Designing a nanobody against an AraC family regulator

A tyrosine on one of the target's helices offers its broad aromatic ring to a binder, with a proline, a leucine and several positively charged side chains nearby. The target is an AraC family transcriptional regulator from Bacillaceae, possibly a single domain, and the binder is a 122-residue nanobody.

Target sequence: MKEQELFEAIYETILSRTAKYDGLYYVGITSTKIFCRPSCRSKTPKRENVRVYRSIQEAIDAGFRACKRCKPEVSGLHGPDAELAEKLKELIHHQYREALTLNTMALQLAISPYHLLRVFKRVTGLTPSKYLMNYRMSEAKKLLLADQKAIAEVAAETGFSNPPHFSSVFKKIAGCTPQEYREKMAAEGERLK

Starting nanobody: DVQLVESGGGSVQAGGSLRLSCAASGRPVSGFVVAWFRQAPGKEREFVVAIDAASGYPSYADSVKGRFTISVDNAKDTVYLQMNSLKPEDTAVYYCAALDTDGSDDDDSEYWGLGTQVTVSS

Predicted structure:
Amino acid sequence: MKEQELFEAIYETILSRTAKYDGLYYVGITSTKIFCRPSCRSKTPKRENVRVYRSIQEAIDAGFRACKRCKPEVSGLHGPDAELAEKLKELIHHQYREALTLNTMALQLAISPYHLLRVFKRVTGLTPSKYLMNYRMSEAKKLLLADQKAIAEVAAETGFSNPPHFSSVFKKIAGCTPQEYREKMAAEGERLK
Amino acid sequence: DVQLVESGGGSVQAGGSLRLSCAASGRPVSGFVVAWFRQAPGKEREFVVAIDAASGYPSYADSVKGRFTISVDNAKDTVYLQMNSLKPEDTAVYYCAALDTDGSDDDDSEYWGLGTQVTVSS
């Protein structure tokens, strides 16, 4: 979503006081130097006084303090899109070794694949498939460094049934083969000693 | 980089059937989740049905379960919506939409057709 389109979407939820973007974005109000949830029921700010932040830390770094009325820093006040995205991330983190597809993820979350795909990409910037693949590669990197397992074993433990496919995907994402990655990190460990 | 063209809309009596088609061009349809949405005048656009084109796995809104069937012909890059036992409440413009499942497109990956009118008269 382009930055201006994002601003307009969030400003609409400020006007309508809907929780769609709660937990995803934070609204800094320059006239008061507070940040709020998009759905905050306080006085509607002028458009020119609104700044949008993607995290509580970004809002704090920009000099805003948390609104005492809507308590944007309190977990559990998330909107439905933020909750769905977190549920899928947790599912992936626990099940990435298994044969996960968009269909099986959507079934476990009791929603349509289309809704899951749309919401997750909007919230995270990644499709569920790409998030899963990135997570698998992150875990593969850990296994390559911590264990002396064969490349085929690392592939199997990160949800790949085909080691050549694993190596191809790893190279595309990491910029080098799994074996090259293991060798590079071993050399860096020696250099730091 | 994908275009969607709907066809098969029209007028039918209650209890009748229509078959909608959504033809994709530019990229293989198997890289997408394809959905039908509908919008009646004065109402918000609502989800009807989706299919993961690679697996053929469908998802239906409760209001159309048992009456509508979605399918895909990947060789023709076309998604079909068979609508049976149509009701006046099914009257709407039906839109085909596609979302990229791969994530290799970094920009906006949601694609929409222009819509096709379905009118069910009592």
């Amino acid at each position: 979503m382009k930055e201006q389109e994002l601003f307009e979407a969030i400003y609409e939820t400020i006007l309508s006081r809907t929780a769609k973007y709660d937990g995803l974005y934070y609204v800094g109000i320059t006239s008061t130097k507070i940040f709020c949830r998009p759905s905050c029921r306080s006085k509607t700010p002028k458009r020119e006084n609104v700044r949008v932040y993607r995290s509580i830390q970004e809002a704090i770094d920009a000099g805003f303090r948390a609104c005492k009325r809507c308590k944007p820093e309190v977990s559990g006040l998330h909107g439905p899109d933020a909750e769905l995205a977190e549920k899928l991330k947790e599912l992936i983190h626990h099940q990435y070794r298994e044969a996960l597809t968009l269909n099986t993820m959507a079934l476990q979350l009791a929603i349509s694949p289309y809704h899951l795909l749309r919401v997750f990409k909007r919230v995270t910037g990644l499709t569920p498939s790409k998030y899963l693949m990135n997570y698998r590669m992150s875990e593969a990197k850990k296994l390559l460094l911590a264990d002396q397992k064969a490349i085929a074993e690392v592939a199997a433990e990160t949800g790949f049934s085909n080691p050549p496919h694993f190596s191809s995907v790893f190279k595309k994402i990491a910029g080098c083969t799994p074996q090259e990655y293991r060798e590079k990190m071993a050399a860096e460990g020696e250099r730091l000693k | 980089d994908v275009q969607l063209v709907e066809s098969g809309g029209g007028s039918v009596q209650a209890g009748g059937s229509l078959r909608l088609s959504c033809a994709a061009s530019g990229r293989p349809v198997s890289g997408f989740v394809v959905a039908w949405f509908r919008q009646a005048p004065g109402k918000e656009r609502e989800f009807v049905v989706a299919i993961d084109a690679a697996s053929g796995y469908p998802s239906y809104a409760d209001s159309v379960k048992g009456r509508f069937t979605i399918s895909v012909d990947n060789a023709k890059d076309t998604v079909y919506l068979q609508m049976n036992s149509l009701k006046p409440e099914d009257t709407a413009v039906y839109y085909c939409a596609a979302l990229d499942t791969d994530g290799s497109d970094d920009d906006d990956s949601e694609y929409w057709g222009l819509g096709t009118q379905v009118t069910v008269s009592s």

All structures and binding effects here are computed, and only experiments could confirm them. Numbering is sequential along each chain, not by an antibody scheme. Each step makes replacements in the nanobody and is compared with the reference, the best design so far.

Step 1. Problem: What does Val33→Ile/Leu99→Phe, in CDR1 and CDR3, do to the starting design? Solution: It is predicted to boost binding and becomes the reference. Ile33 keeps valine's contacts with target Tyr114 and Leu117 and also reaches Leu102 and Pro113. Phe99 gives up target Leu117 but stays against Tyr114 and Arg118, plausible partners for an aromatic ring. Nearby packing shifts too, and neither replacement can be credited alone.

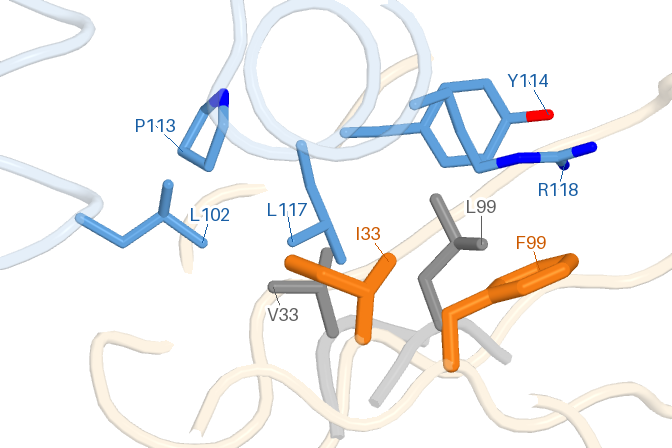
Val33→Ile/Leu99→Phe beside target Pro113, Tyr114, Leu117 and Arg118, with old side chains gray, new ones orange and target residues blue. These views use one predicted model apiece and draw its polar contacts as dashes; the text follows the consensus of the predictions, so the two can differ.

Step 2. Problem: Does lengthening a CDR3 acid, Asp102→Glu, matter? Solution: Predicted binding gets a boost, and Glu102 joins the reference. Both acids only graze target Thr127 and Ser129, so their own contacts explain little. Binder Glu110 gains a salt bridge to target Arg118, which suggests an indirect effect through the loop.

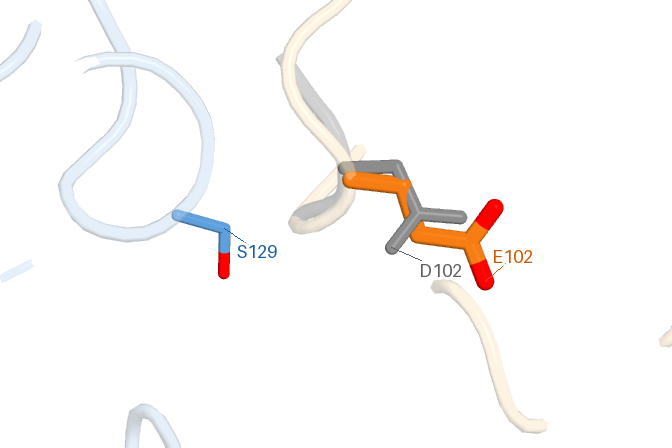
Asp102→Glu near target Ser129.

Step 3. Problem: How does Thr101→Val/Gly103→Asp fare in CDR3? Solution: The pair is predicted to diminish binding and is dropped. Val101 still rests on target Leu102 and adds backbone hydrogen bonds to Thr127 and Ser129. Asp103 forms a salt bridge with target Lys121 but loses glycine's backbone hydrogen bond to Thr127. That loss may outweigh the gains, though the contacts do not settle it.

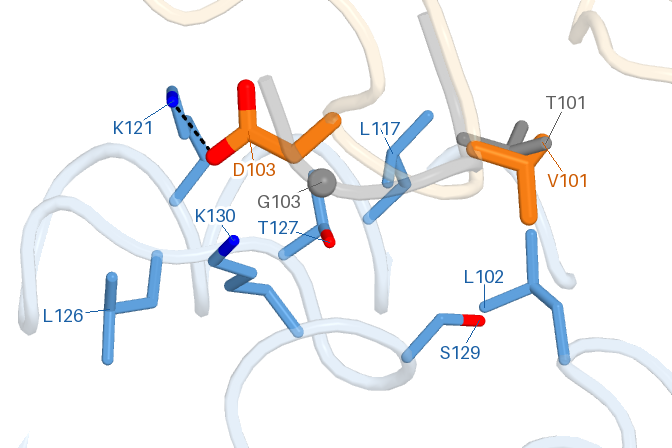
Thr101→Val/Gly103→Asp among target Leu102, Lys121, Thr127 and Ser129.

Step 4. Problem: What follows from removing a CDR3 side chain with Ser109→Gly? Solution: Predicted binding is about the same, so the reference stands. Serine's faint contact with target Lys121 disappears, while the backbone of binder Asp108 gains a hydrogen bond to that lysine. The serine appears dispensable.

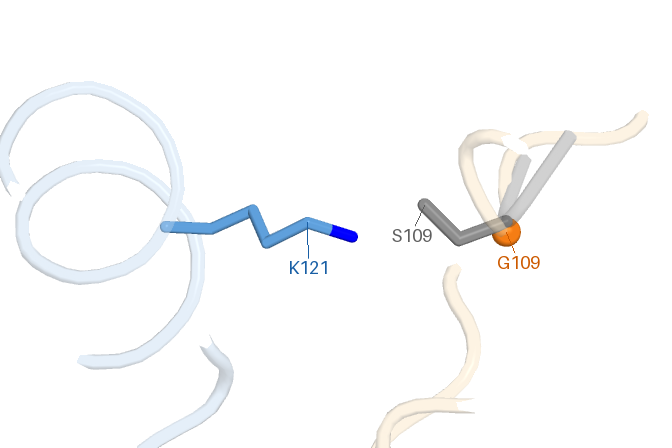
Ser109→Gly near target Lys121.

Step 5. Problem: What is the effect of Tyr57→Lys/Asp106→Gln, in CDR2 and CDR3? Solution: It is predicted to diminish binding sharply and is not kept. Tyr57 lies against target Ser112 and Pro113, whereas the variant docks differently, with Lys57 on target Glu180 and salt-bridged to Glu183. Neither residue at binder position 106 makes steady contact, making the lost ring the likelier cause.

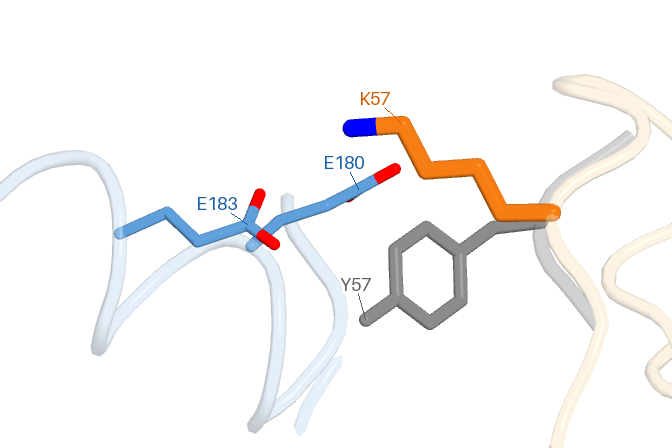
Tyr57→Lys with target Glu180 and Glu183, the old binder overlaid on the new pose.

Step 6. Problem: What happens with two large rings, Ala50→Trp/Ser104→Trp, in CDR2 and CDR3? Solution: The pair is predicted to diminish binding greatly and is discarded. No reliable docking emerges. In the reference, Ala50 sits against target Tyr114 and Ser104 just brushes Lys121. Crowding at Tyr114 is a reasonable guess, but either tryptophan could be responsible.

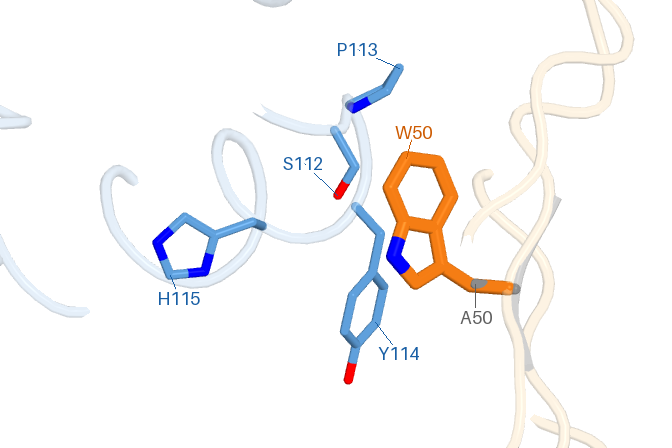
Ala50→Trp beside target Pro113 and Tyr114, the variant overlaid on the reference pose.

Step 7. Problem: How do two CDR2 serines, Ala54→Ser/Tyr57→Ser, compare with the reference? Solution: They are predicted to diminish binding steeply, and the reference stays. Binder position 54 has no lasting contact either way. Ser57 only skims target Asn103 and Pro113, and is probably too small to cover Ser112 and Pro113 as tyrosine does.

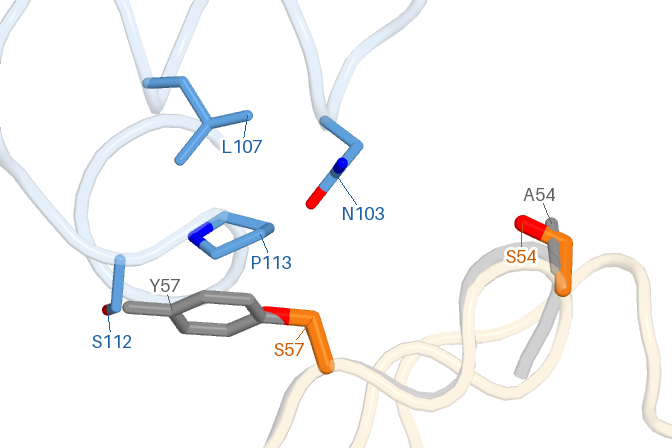
Ala54→Ser/Tyr57→Ser near target Asn103, Ser112 and Pro113.

Step 8. Problem: What comes of neutralizing two CDR3 acids with Asp100→Thr/Glu102→Asn? Solution: Predicted binding diminishes, so both acids remain. Thr100 grazes target Leu117 and Thr127 just as aspartate does, while Asn102 keeps a light touch on Ser129 but leaves Thr127. These differences explain little. Less negative charge near target Lys121 and Lys130 may be the cost.

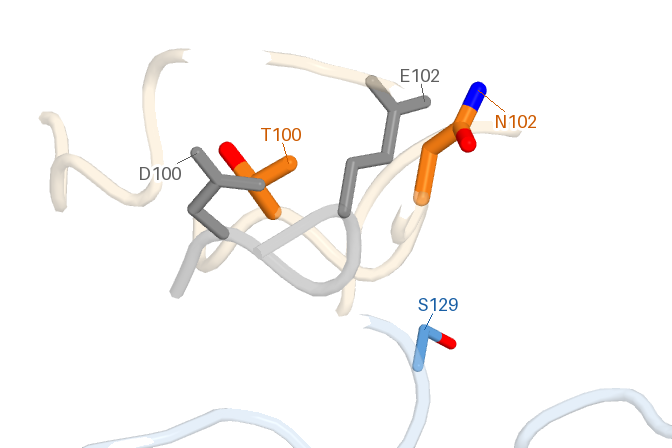
Asp100→Thr/Glu102→Asn near target Ser129.

Step 9. Problem: What if CDR3 takes hydrophobic side chains through Glu102→Met/Asp105→Leu? Solution: This is predicted to diminish binding severely and is set aside. Met102 is marginal at the interface, much like glutamate. Asp105, however, forms a salt bridge with target Lys130, which Leu105 merely brushes. The broken charge pair is the likely explanation, although it is not tested alone.

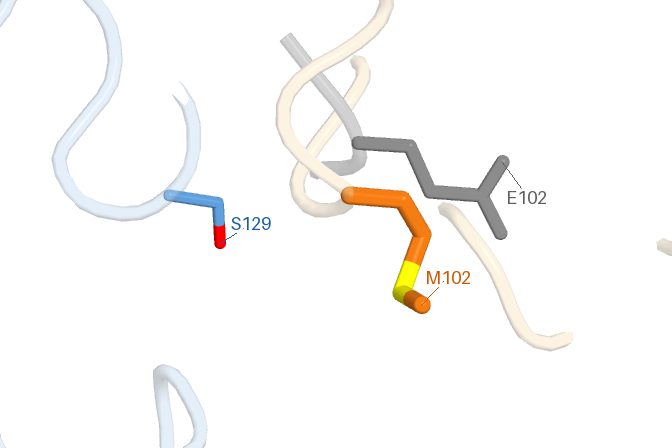
Glu102→Met near target Ser129.

Step 10. Problem: How does Asp52→Ser/Tyr57→Gln in CDR2 perform? Solution: Predicted binding is greatly diminished, and neither replacement is kept. Binder Asp52 and Tyr57 both lose their packing on target Pro113, and the contact with Ser112 goes too. Ser52 and binder Ser55 now hydrogen-bond to target Asn103, which Gln57 grazes. These polar contacts seem a poor trade for covering the proline.

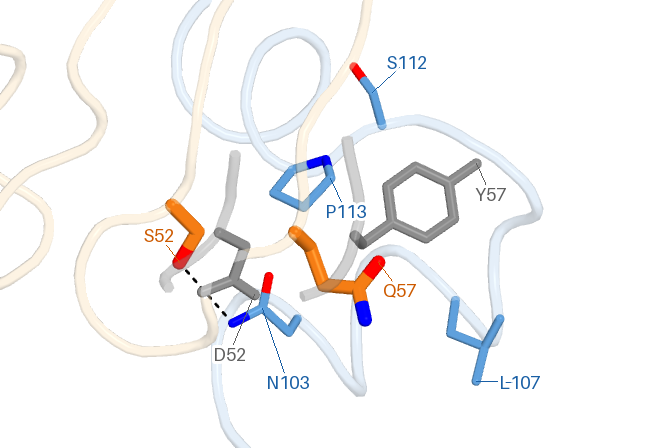
Asp52→Ser/Tyr57→Gln near target Asn103, Ser112 and Pro113.

Step 11. Problem: What does the single CDR2 replacement Ser55→Glu do? Solution: It is predicted to diminish binding strongly, so serine stays. Ser55 rests on target Asn103, while glutamate packs against and hydrogen-bonds to both Asn103 and target Thr101. Meanwhile binder Asp52 leaves target Pro113, and Tyr57 moves from Ser112 toward Asn103. The longer side chain apparently pulls its neighbors out of place.

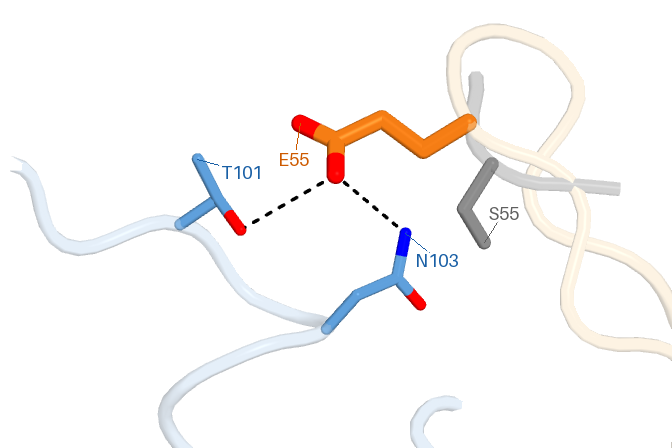
Ser55→Glu beside target Thr101 and Asn103.

Step 12. Problem: What results from Ile33→Val/Phe99→Ile, in CDR1 and CDR3? Solution: The pair is predicted to diminish binding drastically and is dropped. Both reference residues press on target Tyr114, but the variant finds no dependable placement. Since valine works at position 33 in the starting design, suspicion falls on Ile99, whose branched shape may fit poorly against target Tyr114 and Arg118.

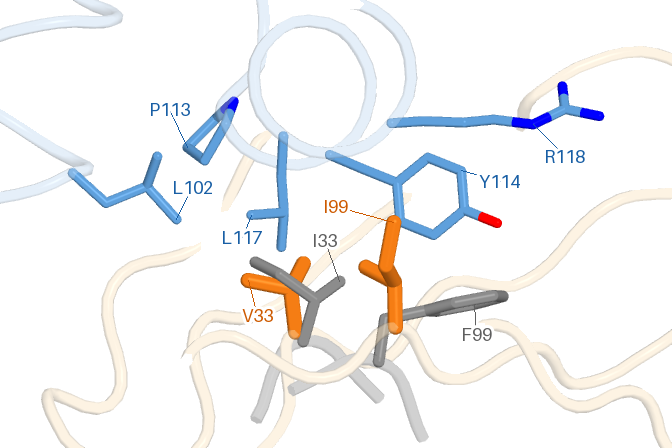
Ile33→Val/Phe99→Ile at target Pro113, Tyr114, Leu117 and Arg118.

Step 13. Problem: And Ile33→Val/Ser59→Thr, in CDR1 and CDR2? Solution: This pair is predicted to boost binding and becomes the reference. Val33 releases target Leu102 and Pro113 but holds Tyr114 and Leu117. Where Ser59 only skims target Ser112 and Tyr114, Thr59 packs on Ser112 and hydrogen-bonds to it, perhaps because the added methyl steadies its hydroxyl. The credit cannot be divided, but Ile33 is evidently not essential.

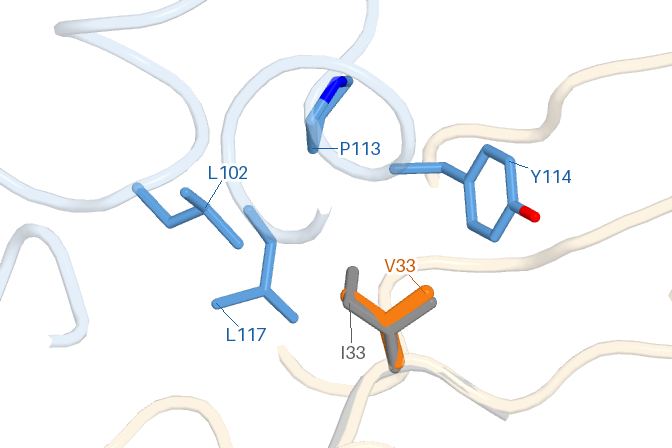
Ile33→Val at target Leu102, Pro113, Tyr114 and Leu117.

Step 14. Problem: What is the effect of Tyr57→Arg/Phe99→Gln, in CDR2 and CDR3? Solution: Predicted binding diminishes sharply, and the reference holds. The variant has no trustworthy docking. It lacks both the ring on target Ser112 and Pro113 and the ring on Tyr114 and Arg118, and flexible polar side chains probably substitute poorly for those flat surfaces.

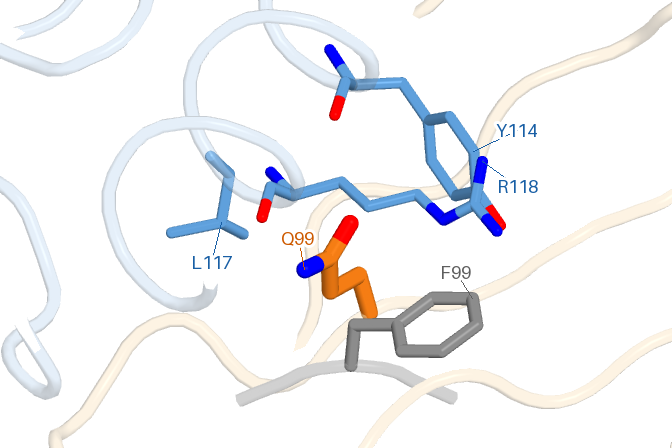
Phe99→Gln at target Tyr114, Leu117 and Arg118.

Step 15. Problem: How does Glu102→Asp/Gly103→Ala fare in CDR3? Solution: Predicted binding is essentially unchanged, so the reference is retained. Asp102 turns a glancing contact with target Ser129 into a hydrogen bond, while Ala103 loses glycine's backbone bond to Thr127. The binder's framework also gains contacts, including a salt bridge from its Glu44 to target Arg51. Gains and losses may cancel.

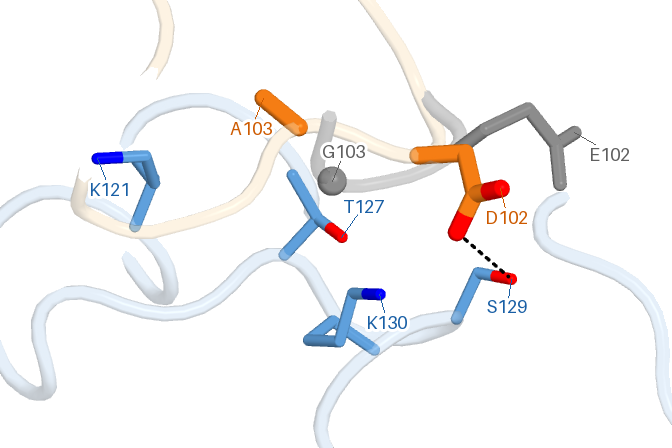
Glu102→Asp/Gly103→Ala near target Thr127, Ser129 and Lys130, the old binder overlaid on the new pose.

Step 16. Problem: What does Ala35→Ile/Tyr57→Phe, in CDR1 and CDR2, do? Solution: It is predicted to diminish binding greatly and is not kept. No reliable docking is found. Ala35 lies at the edge of target Tyr114, where isoleucine may be too bulky. Phe57 keeps the ring that covers target Ser112 and Pro113 but lacks the hydroxyl. Either replacement could be the cause.

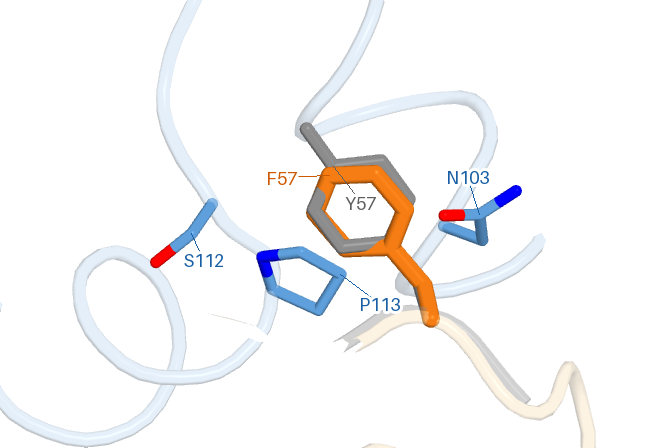
Tyr57→Phe near target Asn103, Ser112 and Pro113, the variant overlaid on the reference pose.

The best design is the one from step 13, which differs from the start by Ser59→Thr/Leu99→Phe/Asp102→Glu. It is predicted to bind far better than the starting nanobody, with moderate confidence in the modelled interface.

Final nanobody: DVQLVESGGGSVQAGGSLRLSCAASGRPVSGFVVAWFRQAPGKEREFVVAIDAASGYPTYADSVKGRFTISVDNAKDTVYLQMNSLKPEDTAVYYCAAFDTEGSDDDDSEYWGLGTQVTVSS

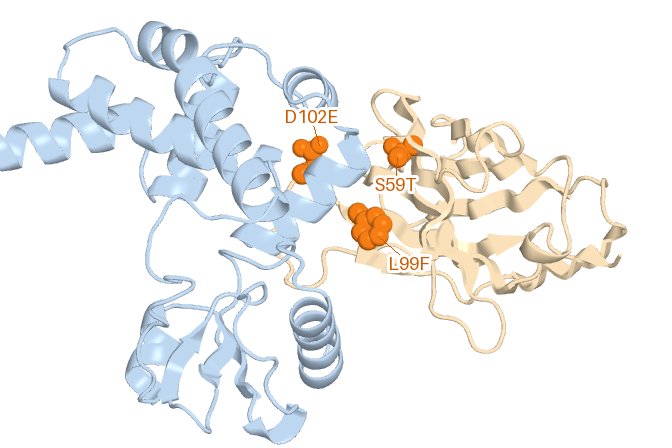
The final complex, with the target pale blue, the binder pale orange and side chains that differ from the start as orange spheres.

The predictions favor a snug, largely nonpolar enclosure for target Tyr114, built from binder Phe99, framework Phe47, a small Ala50 and valine or isoleucine at 33. Beside it, they favor binder Tyr57 and Asp52 over target Pro113, Thr59 hydrogen-bonded to Ser112, and a small serine at 55 against Asn103. In CDR3 they favor Thr101 on target Leu102, Gly103 bonded through its backbone to Thr127, Asp105 paired with Lys130, and an acid at binder position 102.

They disfavor variants that lose Tyr57 or Phe99, add bulk at 35 or 50, or remove CDR3 acids, though all of that evidence comes from paired replacements. Glutamate at 55 is disfavored on its own, which suggests avoiding new hydrogen bonds that come at the expense of packing on target Ser112 and Pro113.